# Side-chain swaps in a nanobody modelled against a Streptomyces DUF4873 protein

## The covered surface

The nanobody covered a sheet of β-strands on a DUF4873 domain-containing protein from an unclassified Streptomyces. Exposed phenylalanines and glycines formed the middle of this surface, bordered by the N-terminus and by polar and charged residues. None of these binders was made or assayed, and every structure and binding effect is a prediction.

Target sequence: MPRHIESDAVLVIDGTEWAVYARVSIFGDGAQVKGWFGSLRSDDLRLERELLNARVAILRMPDGKEGLIRTSDGPSSRRGEVAFTGSGRPPA

Starting nanobody: QVQLVESGGGLVQAGGSLRLSCAASGFKDDIPVVAWYRQAPGKEREWVAAIEDPVGFTKYADSVKGRFTISRDNAKNTVYLQMNSLKPEDTAVYYCYVYDGEEYWGQGTQVTVSA

Computed backbone of the complex, before any changes:
Amino acid sequence: MPRHIESDAVLVIDGTEWAVYARVSIFGDGAQVKGWFGSLRSDDLRLERELLNARVAILRMPDGKEGLIRTSDGPSSRRGEVAFTGSGRPPA
Amino acid sequence: QVQLVESGGGLVQAGGSLRLSCAASGFKDDIPVVAWYRQAPGKEREWVAAIEDPVGFTKYADSVKGRFTISRDNAKNTVYLQMNSLKPEDTAVYYCYVYDGEEYWGQGTQVTVSA
């Protein structure tokens, strides 16, 4: 069954931590490879530029679980948020 | 308020193709997340594919990669699942799923693949 997490979180870009609000949607269960993606919002206006430049980051949830995320260089904001796709295990 | 209408299911021989549609209406905003799930008799409902708006990131279950394609027509507010090289093990009820802060499921459309 699908899972959705909306939470304050930490985004790690090249070792630098950023406070974010994350919306994560997780699909797949059991023997299936999980798919996940979502969006990030931050009060720091520099976050979007830094993430787009780095293209990859680690999303850390409050329970300490982490997931690798990537962005694209196209228009990605929705409701003032930066969209991302997840790689590997979700942070759940 | 919200409606999800699946269509395009049917009976097809192995190796054939079908295109499922999920028409979405009644949402306040653009629909950010759409997925397809399926449930075969006696099995748990399983994830098939998902698409994110507006970037269009897609993800697929391993069992359908290379055969199924999820896509979206934003002008029609409709999501598609193109199913090629169908196999008997693809036989299931296929469900459209939308998440926009709340979860919505369609009623399902039957796909039957005969040998």

Numbering is sequential along each chain and follows no antibody scheme. Target residues are labelled as such, and all others belong to the binder.

Initially, V33, A35, Y37, W47 and A50 surrounded target F27, while CDR2 lay across target F37 and CDR3 met target P2 and H4. Each round modified the running best, beginning with this design.

## CDR2 and the base of CDR3

Round 1 combined F57→L + K59→R + Y97→F. F57 had rested on target T71, F84 and T85. K59 had lain against target G35 and F37, hydrogen bonding to target T85 and the backbone of target G86. Y97 had touched target P2 and F27 and hydrogen bonded to target H4. The combination was predicted to be a heavy loser for binding and was dropped. No reliable pose emerged. Phenylalanine lacks tyrosine's hydroxyl, but no single swap could be blamed.

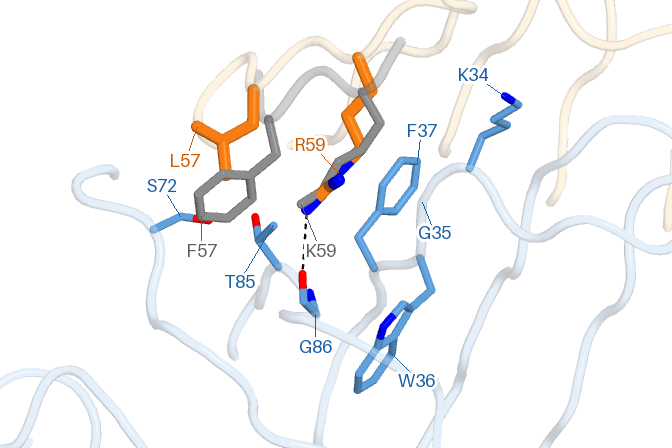
K59→R and F57→L near target G35, F37, T85 and G86, with old side chains gray, new ones orange and target residues blue. The close-ups each come from a single predicted structure, whose polar contacts are dashed; the text follows the consensus of the predictions, so the two can differ.

Round 2 tested E52→L + K59→R + Y97→R, altering the same lysine and tyrosine along with a glutamate that had touched target F37. With these in place, predicted binding was far weaker than for the running best, which remained the starting design. The nanobody could not be placed with confidence. Both rounds had disturbed the hydrogen-bonding residues at 59 and 97, a possible common cause.

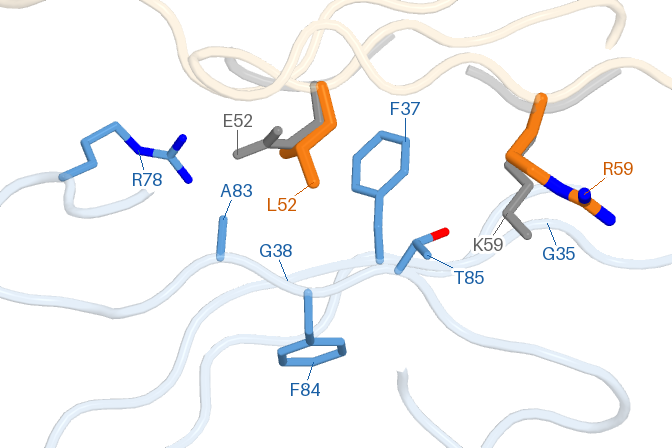
K59→R and E52→L laid onto the earlier design's pose, near target G35, F37 and T85.

## CDR1 and the interface margins

Round 3 introduced D29→S + P32→I + E103→L. D29 had made no consistent contact, P32 had grazed target R78, and E103 had brushed target P2 and H4. The model indicated that the interface stayed about as strong, and the swaps were not retained. I32 reached target R23, L103 skimmed target H4, and S29 remained unengaged. Extra hydrophobic surface at these margins apparently offered little.

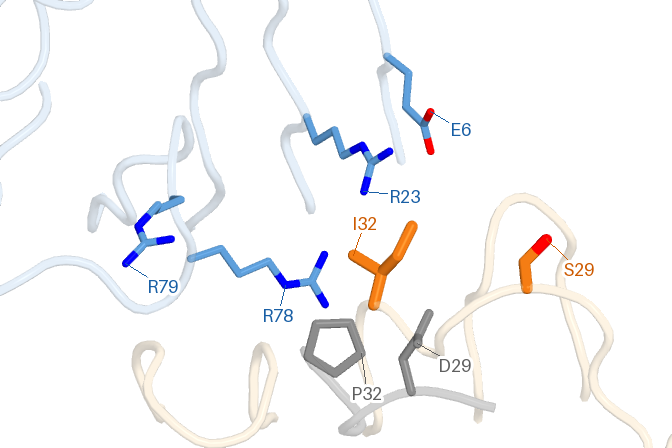
P32→I and D29→S near target E6, R23, R78 and R79.

Round 4 made P32→E + F57→V + E103→D, replacing the lightly engaged residues at 32 and 103 and the ring that lay on target T71, F84 and T85. When these were introduced, the modelled complex was tighter, and it became the running best. V57 sat on target F37, and W47 gained a backbone hydrogen bond to target D29. However, E32 approached the like-charged target E6, as E46 did target D29, and K59 lost its bond to target T85. The compact valine may have fitted better, although its effect was not isolated.

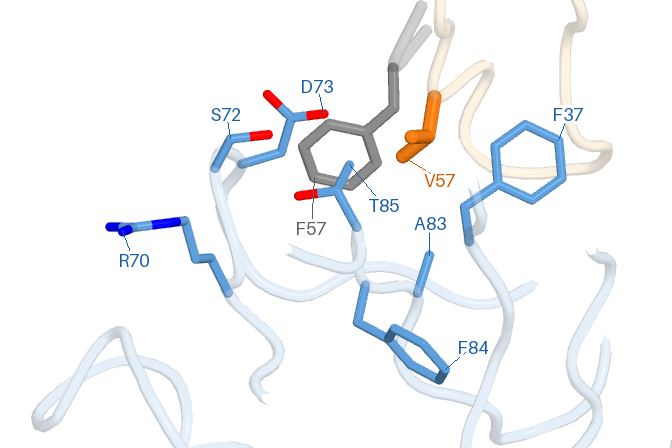
F57→V near target F37, A83, F84 and T85.

Round 5 tried D30→E + E32→Y + I51→W. D30 had formed a salt bridge with target R78, E32 had been near target E6, and I51 had just reached target F37. The likely effect, as computed, was weaker binding, so the running best stood. E30 and W51 found no lasting partner, and Y32 only grazed target E6 and R23. Giving up acidic character beside the target's arginines could have contributed, as could the bulk of tryptophan.

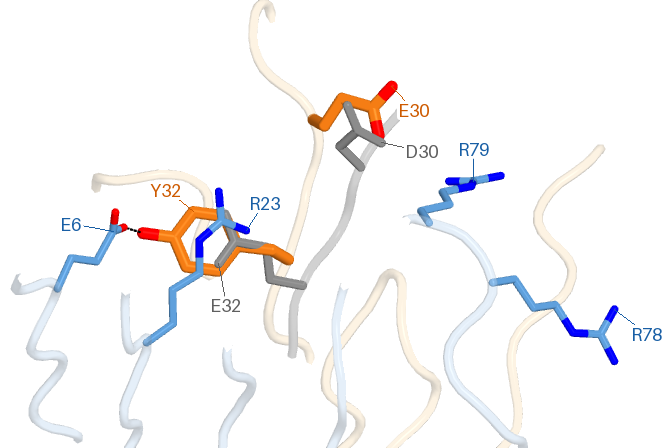
E32→Y and D30→E near target E6, R23 and R78.

## The aromatic centre and the N-terminal strand

Round 6 comprised A50→F + E52→W + Y99→T. A50 had contacted target F27 and F37, E52 target F37, and Y99 target H4. In summary, the prediction was a large setback, and the set was discarded. No dependable complex was obtained. Added rings may have crowded a centre already filled by the target's phenylalanines, though the loss of Y99 could also have mattered.

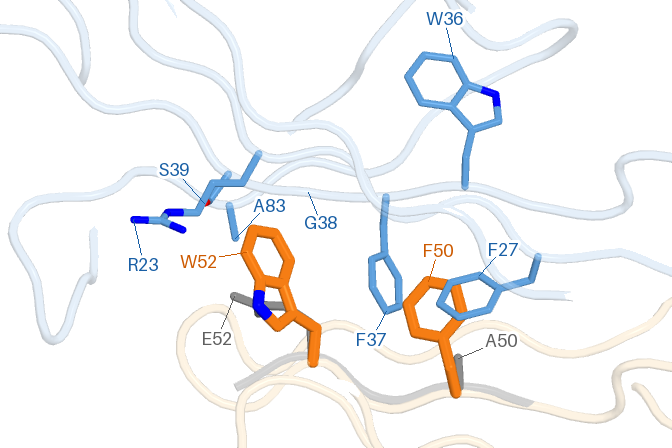
E52→W and A50→F laid onto the earlier design's pose, near target R23, F27 and F37.

Round 7 made Y97→I alone, at the tyrosine that lay against target P2 and H4 and hydrogen bonded to the latter. This was judged a predicted loser for binding and was not kept. I97 retained only a glancing contact with target P2. New hydrogen bonds from Y37 to the target G28 backbone and from Y99 to target E6 did not compensate, suggesting that this site needed tyrosine's reach and hydroxyl.

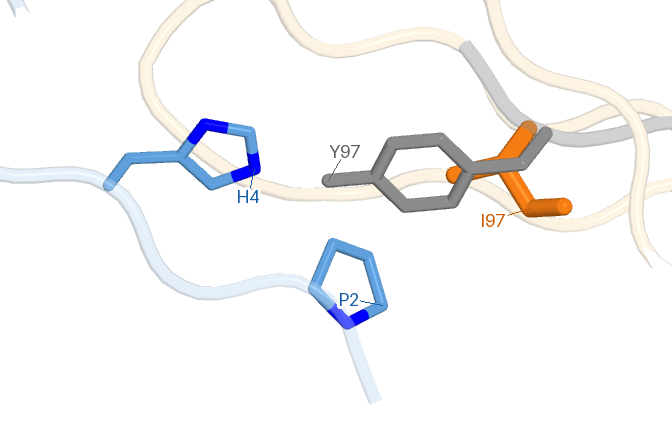
Y97→I beside target P2 and H4.

Round 8 combined D30→Y + D53→Y + Y97→F. D30 had paired with target R78, D53 had lacked a stable partner, and Y97 had bonded to target H4. With these swaps, computed binding was much weaker than for the running best, which was unchanged. The pose was unresolved. Removing the groups responsible for a salt bridge and a hydrogen bond was a plausible cause.

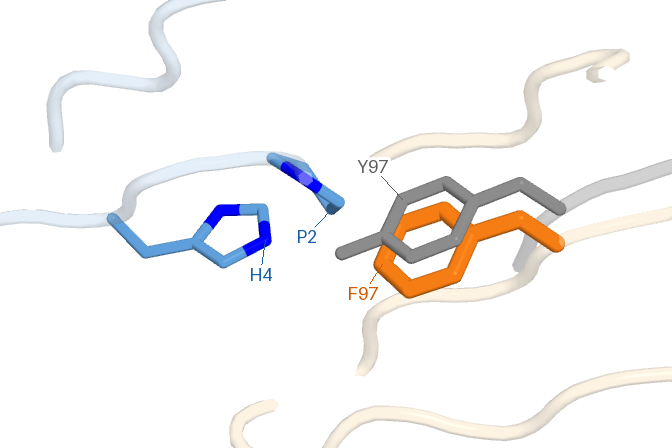
Y97→F beside target P2 and H4.

## The CDR2 loop and the flank of CDR3

Round 9 tested V57→W, where valine had rested on target F37. The model indicated a weakened interface, and valine stayed. W57 lay against target S72 and A83 instead. K59 regained its hydrogen bond to target T85 but lost that to the target G86 backbone, while V55 left target S76. The large indole seemed to unsettle its neighbours.

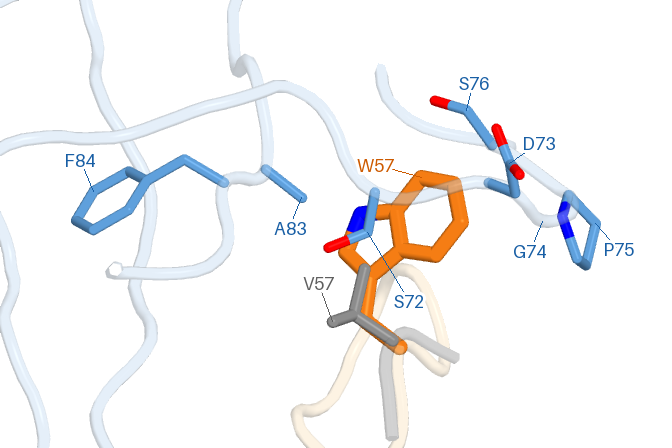
V57→W near target S72, S76, A83 and F84.

Round 10 made D103→Y, at an aspartate that had only brushed target H4. On its introduction the predicted complex was weaker, so it was set aside. Y103 settled against target M1, while P54 lost touch with target S77. These contacts did not clearly explain the decline, although a chain terminus is often too mobile to reward packing.

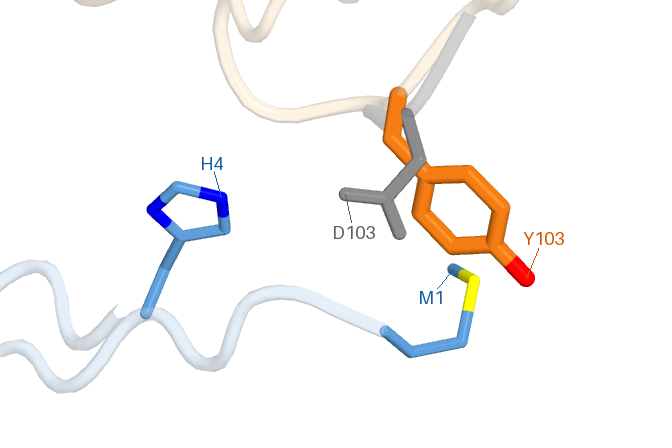
D103→Y near target M1 and H4.

Round 11 introduced V57→I + Y99→L + D103→E. V57 had touched target F37, Y99 had lain on target H4, and D103 had grazed that histidine. The expected effect was much weaker binding, and none of the swaps was carried forward. No credible pose was found. Since the changes at 57 and 103 were conservative, removal of the Y99 ring was a reasonable but unproven suspect.

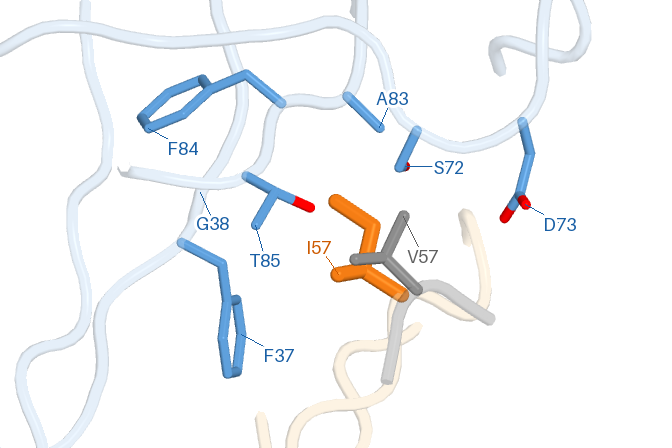
V57→I near target F37, A83 and F84.

Round 12 tested P54→I, at a proline that had contacted target S77. In summary, the model showed a large improvement, and this design became the running best. I54 spread across target S77, R78, E81 and A83, although V57 lost contact with target F37. Isoleucine probably offered more nonpolar surface to alanine and the aliphatic stems of the charged residues, and removing proline may have let the loop adjust.

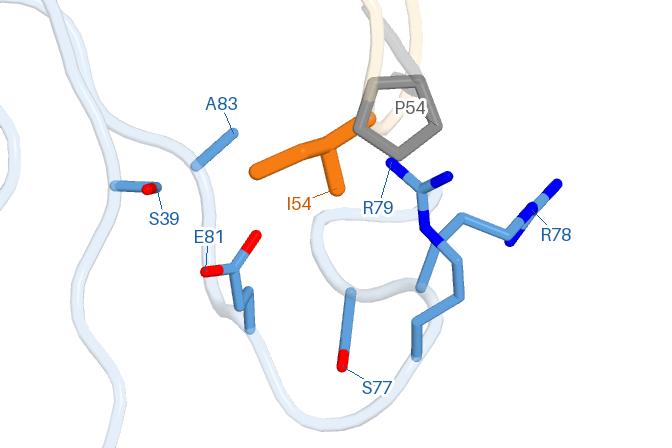
P54→I near target S77, R78, E81 and A83.

## The histidine contact and the charged rim

Round 13 made Y97→R + Y99→F + D103→E. All three original residues had met target H4, Y97 through a hydrogen bond, and Y97 had also touched target P2. The set was rated a heavy loser for predicted binding and was abandoned. Its placement on the target was uncertain. The result was consistent with a need for tyrosine at 97, but did not separate the swaps.

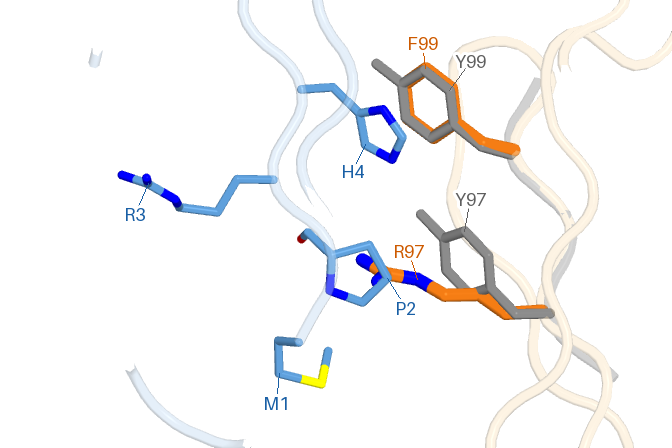
Y99→F and Y97→R laid onto the earlier design's pose, near target P2, R3 and H4.

Round 14 combined D30→E + E52→D + D53→A. By then D30 had no regular partner, E52 lay on target F37, and D53 formed a salt bridge with target R79. With these in place, predicted binding was stronger than for the running best, and all three were adopted. A53 made no lasting contact, but E30 paired with target R78, and D52 paired with target R23 while still touching target F37. V55 shifted onto target S39, E81 and A83. Better-placed carboxylates may explain the gain, though E30 had found no partner in round 5.

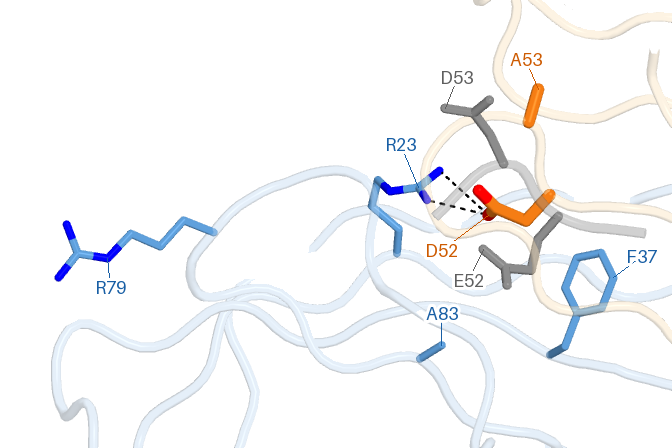
E52→D and D53→A near target R23, F37 and R79.

## CDR1 and CDR2 along the sheet

Round 15 tested V57→Q, with valine now lying on target F37 and A83. The model indicated that this weakened the interface, and it was rejected. Q57 kept the contact with target F37 and hydrogen bonded to the backbones of target G38 and F84, but left target A83. Those bonds may not have repaid the cost of stripping water from the amide.

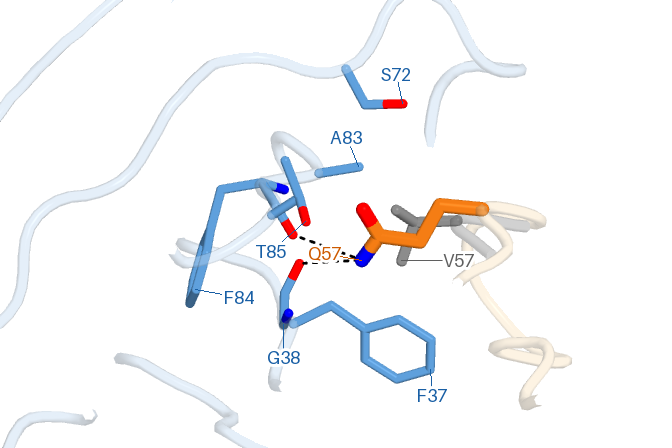
V57→Q near target F37, G38, A83 and F84.

Round 16 made E32→Y alone. The glutamate had been close to target E6 while forming a salt bridge with target R23. When tyrosine was introduced, the modelled complex was far weaker, so E32 remained. Y32 leaned on target R23, but D52 lost its own salt bridge to that arginine, and V55 left target S39 and E81. At this stage, charge pairing with target R23 evidently outweighed any repulsion from target E6.

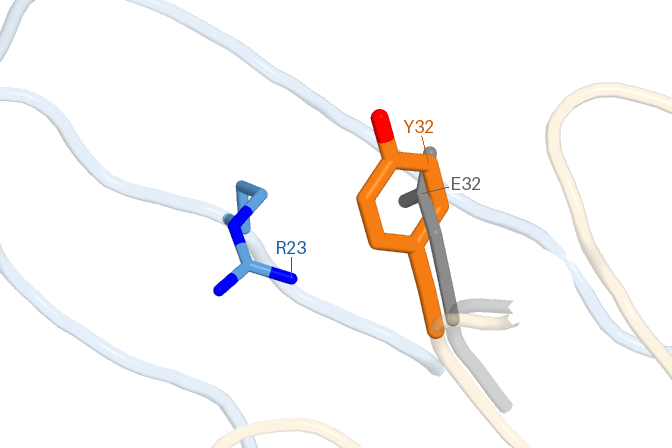
E32→Y beside target R23.

Round 17 introduced A35→Y + V57→I + Y99→D. A35 had touched target F27, V57 target F37 and A83, and Y99 target H4. The likely computed effect was much weaker binding, and the running best was retained. Y35 contacted target P2 and F27, I57 kept valine's partners, and D99 hydrogen bonded to the target H4 backbone. V33, however, moved off target H4 and F27 onto target F37. Crowding by Y35 or loss of the Y99 ring could each have been responsible.

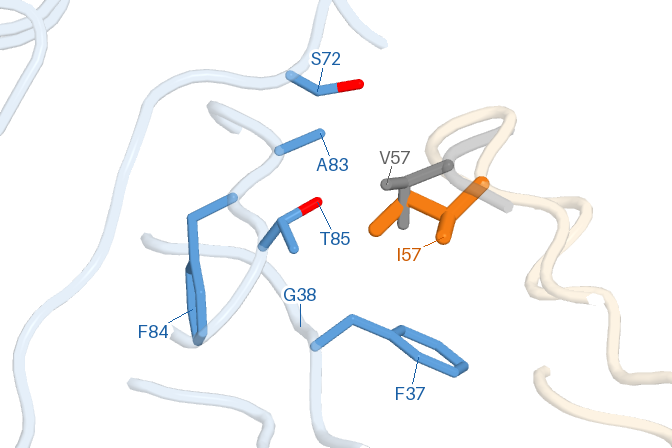
V57→I near target F37, A83 and F84.

## The resulting interface

The best design overall came from round 14 and carried D30→E + P32→E + E52→D + D53→A + P54→I + F57→V + E103→D. Its interface was modelled with confidence, and its predicted binding was far stronger than that of the starting design.

Final nanobody: QVQLVESGGGLVQAGGSLRLSCAASGFKDEIEVVAWYRQAPGKEREWVAAIDAIVGVTKYADSVKGRFTISRDNAKNTVYLQMNSLKPEDTAVYYCYVYDGEDYWGQGTQVTVSA

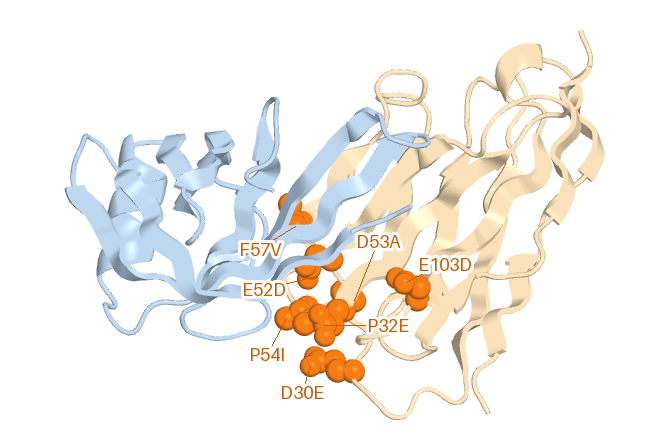
The whole final complex, with the target pale blue, the binder pale orange and side chains that differ from the start as orange spheres.

## What the target wanted from a binder

At the centre, the predictions favored nonpolar cover for target F27 and F37, supplied by V33, A35, W47 and A50. K59 added a hydrogen bond to the target G86 backbone. Aromatics at 35 or 50 and arginine at 59 fared poorly, though they were tested only in combinations.

Toward the target's N-terminus, the predictions favored Y97, which packed against target P2 and hydrogen bonded to target H4. Y99 also lay on that histidine, while Y37 and W105 covered target P2. Every variant replacing either CDR3 tyrosine at 97 or 99 was predicted to bind worse, although only Y97→I was isolated.

In CDR2, the predictions favored branched aliphatic residues at I54, V55 and V57. Isoleucine at 54 gave the clearest single gain, even though its partner in the final model had shifted to target R23. Around the rim, they favored acidic side chains, with E32 and D52 facing target R23 and E30 facing target R78. The single swaps argued against tyrosine at 32 or 103 and against tryptophan or glutamine at 57, despite the new contacts each of them made.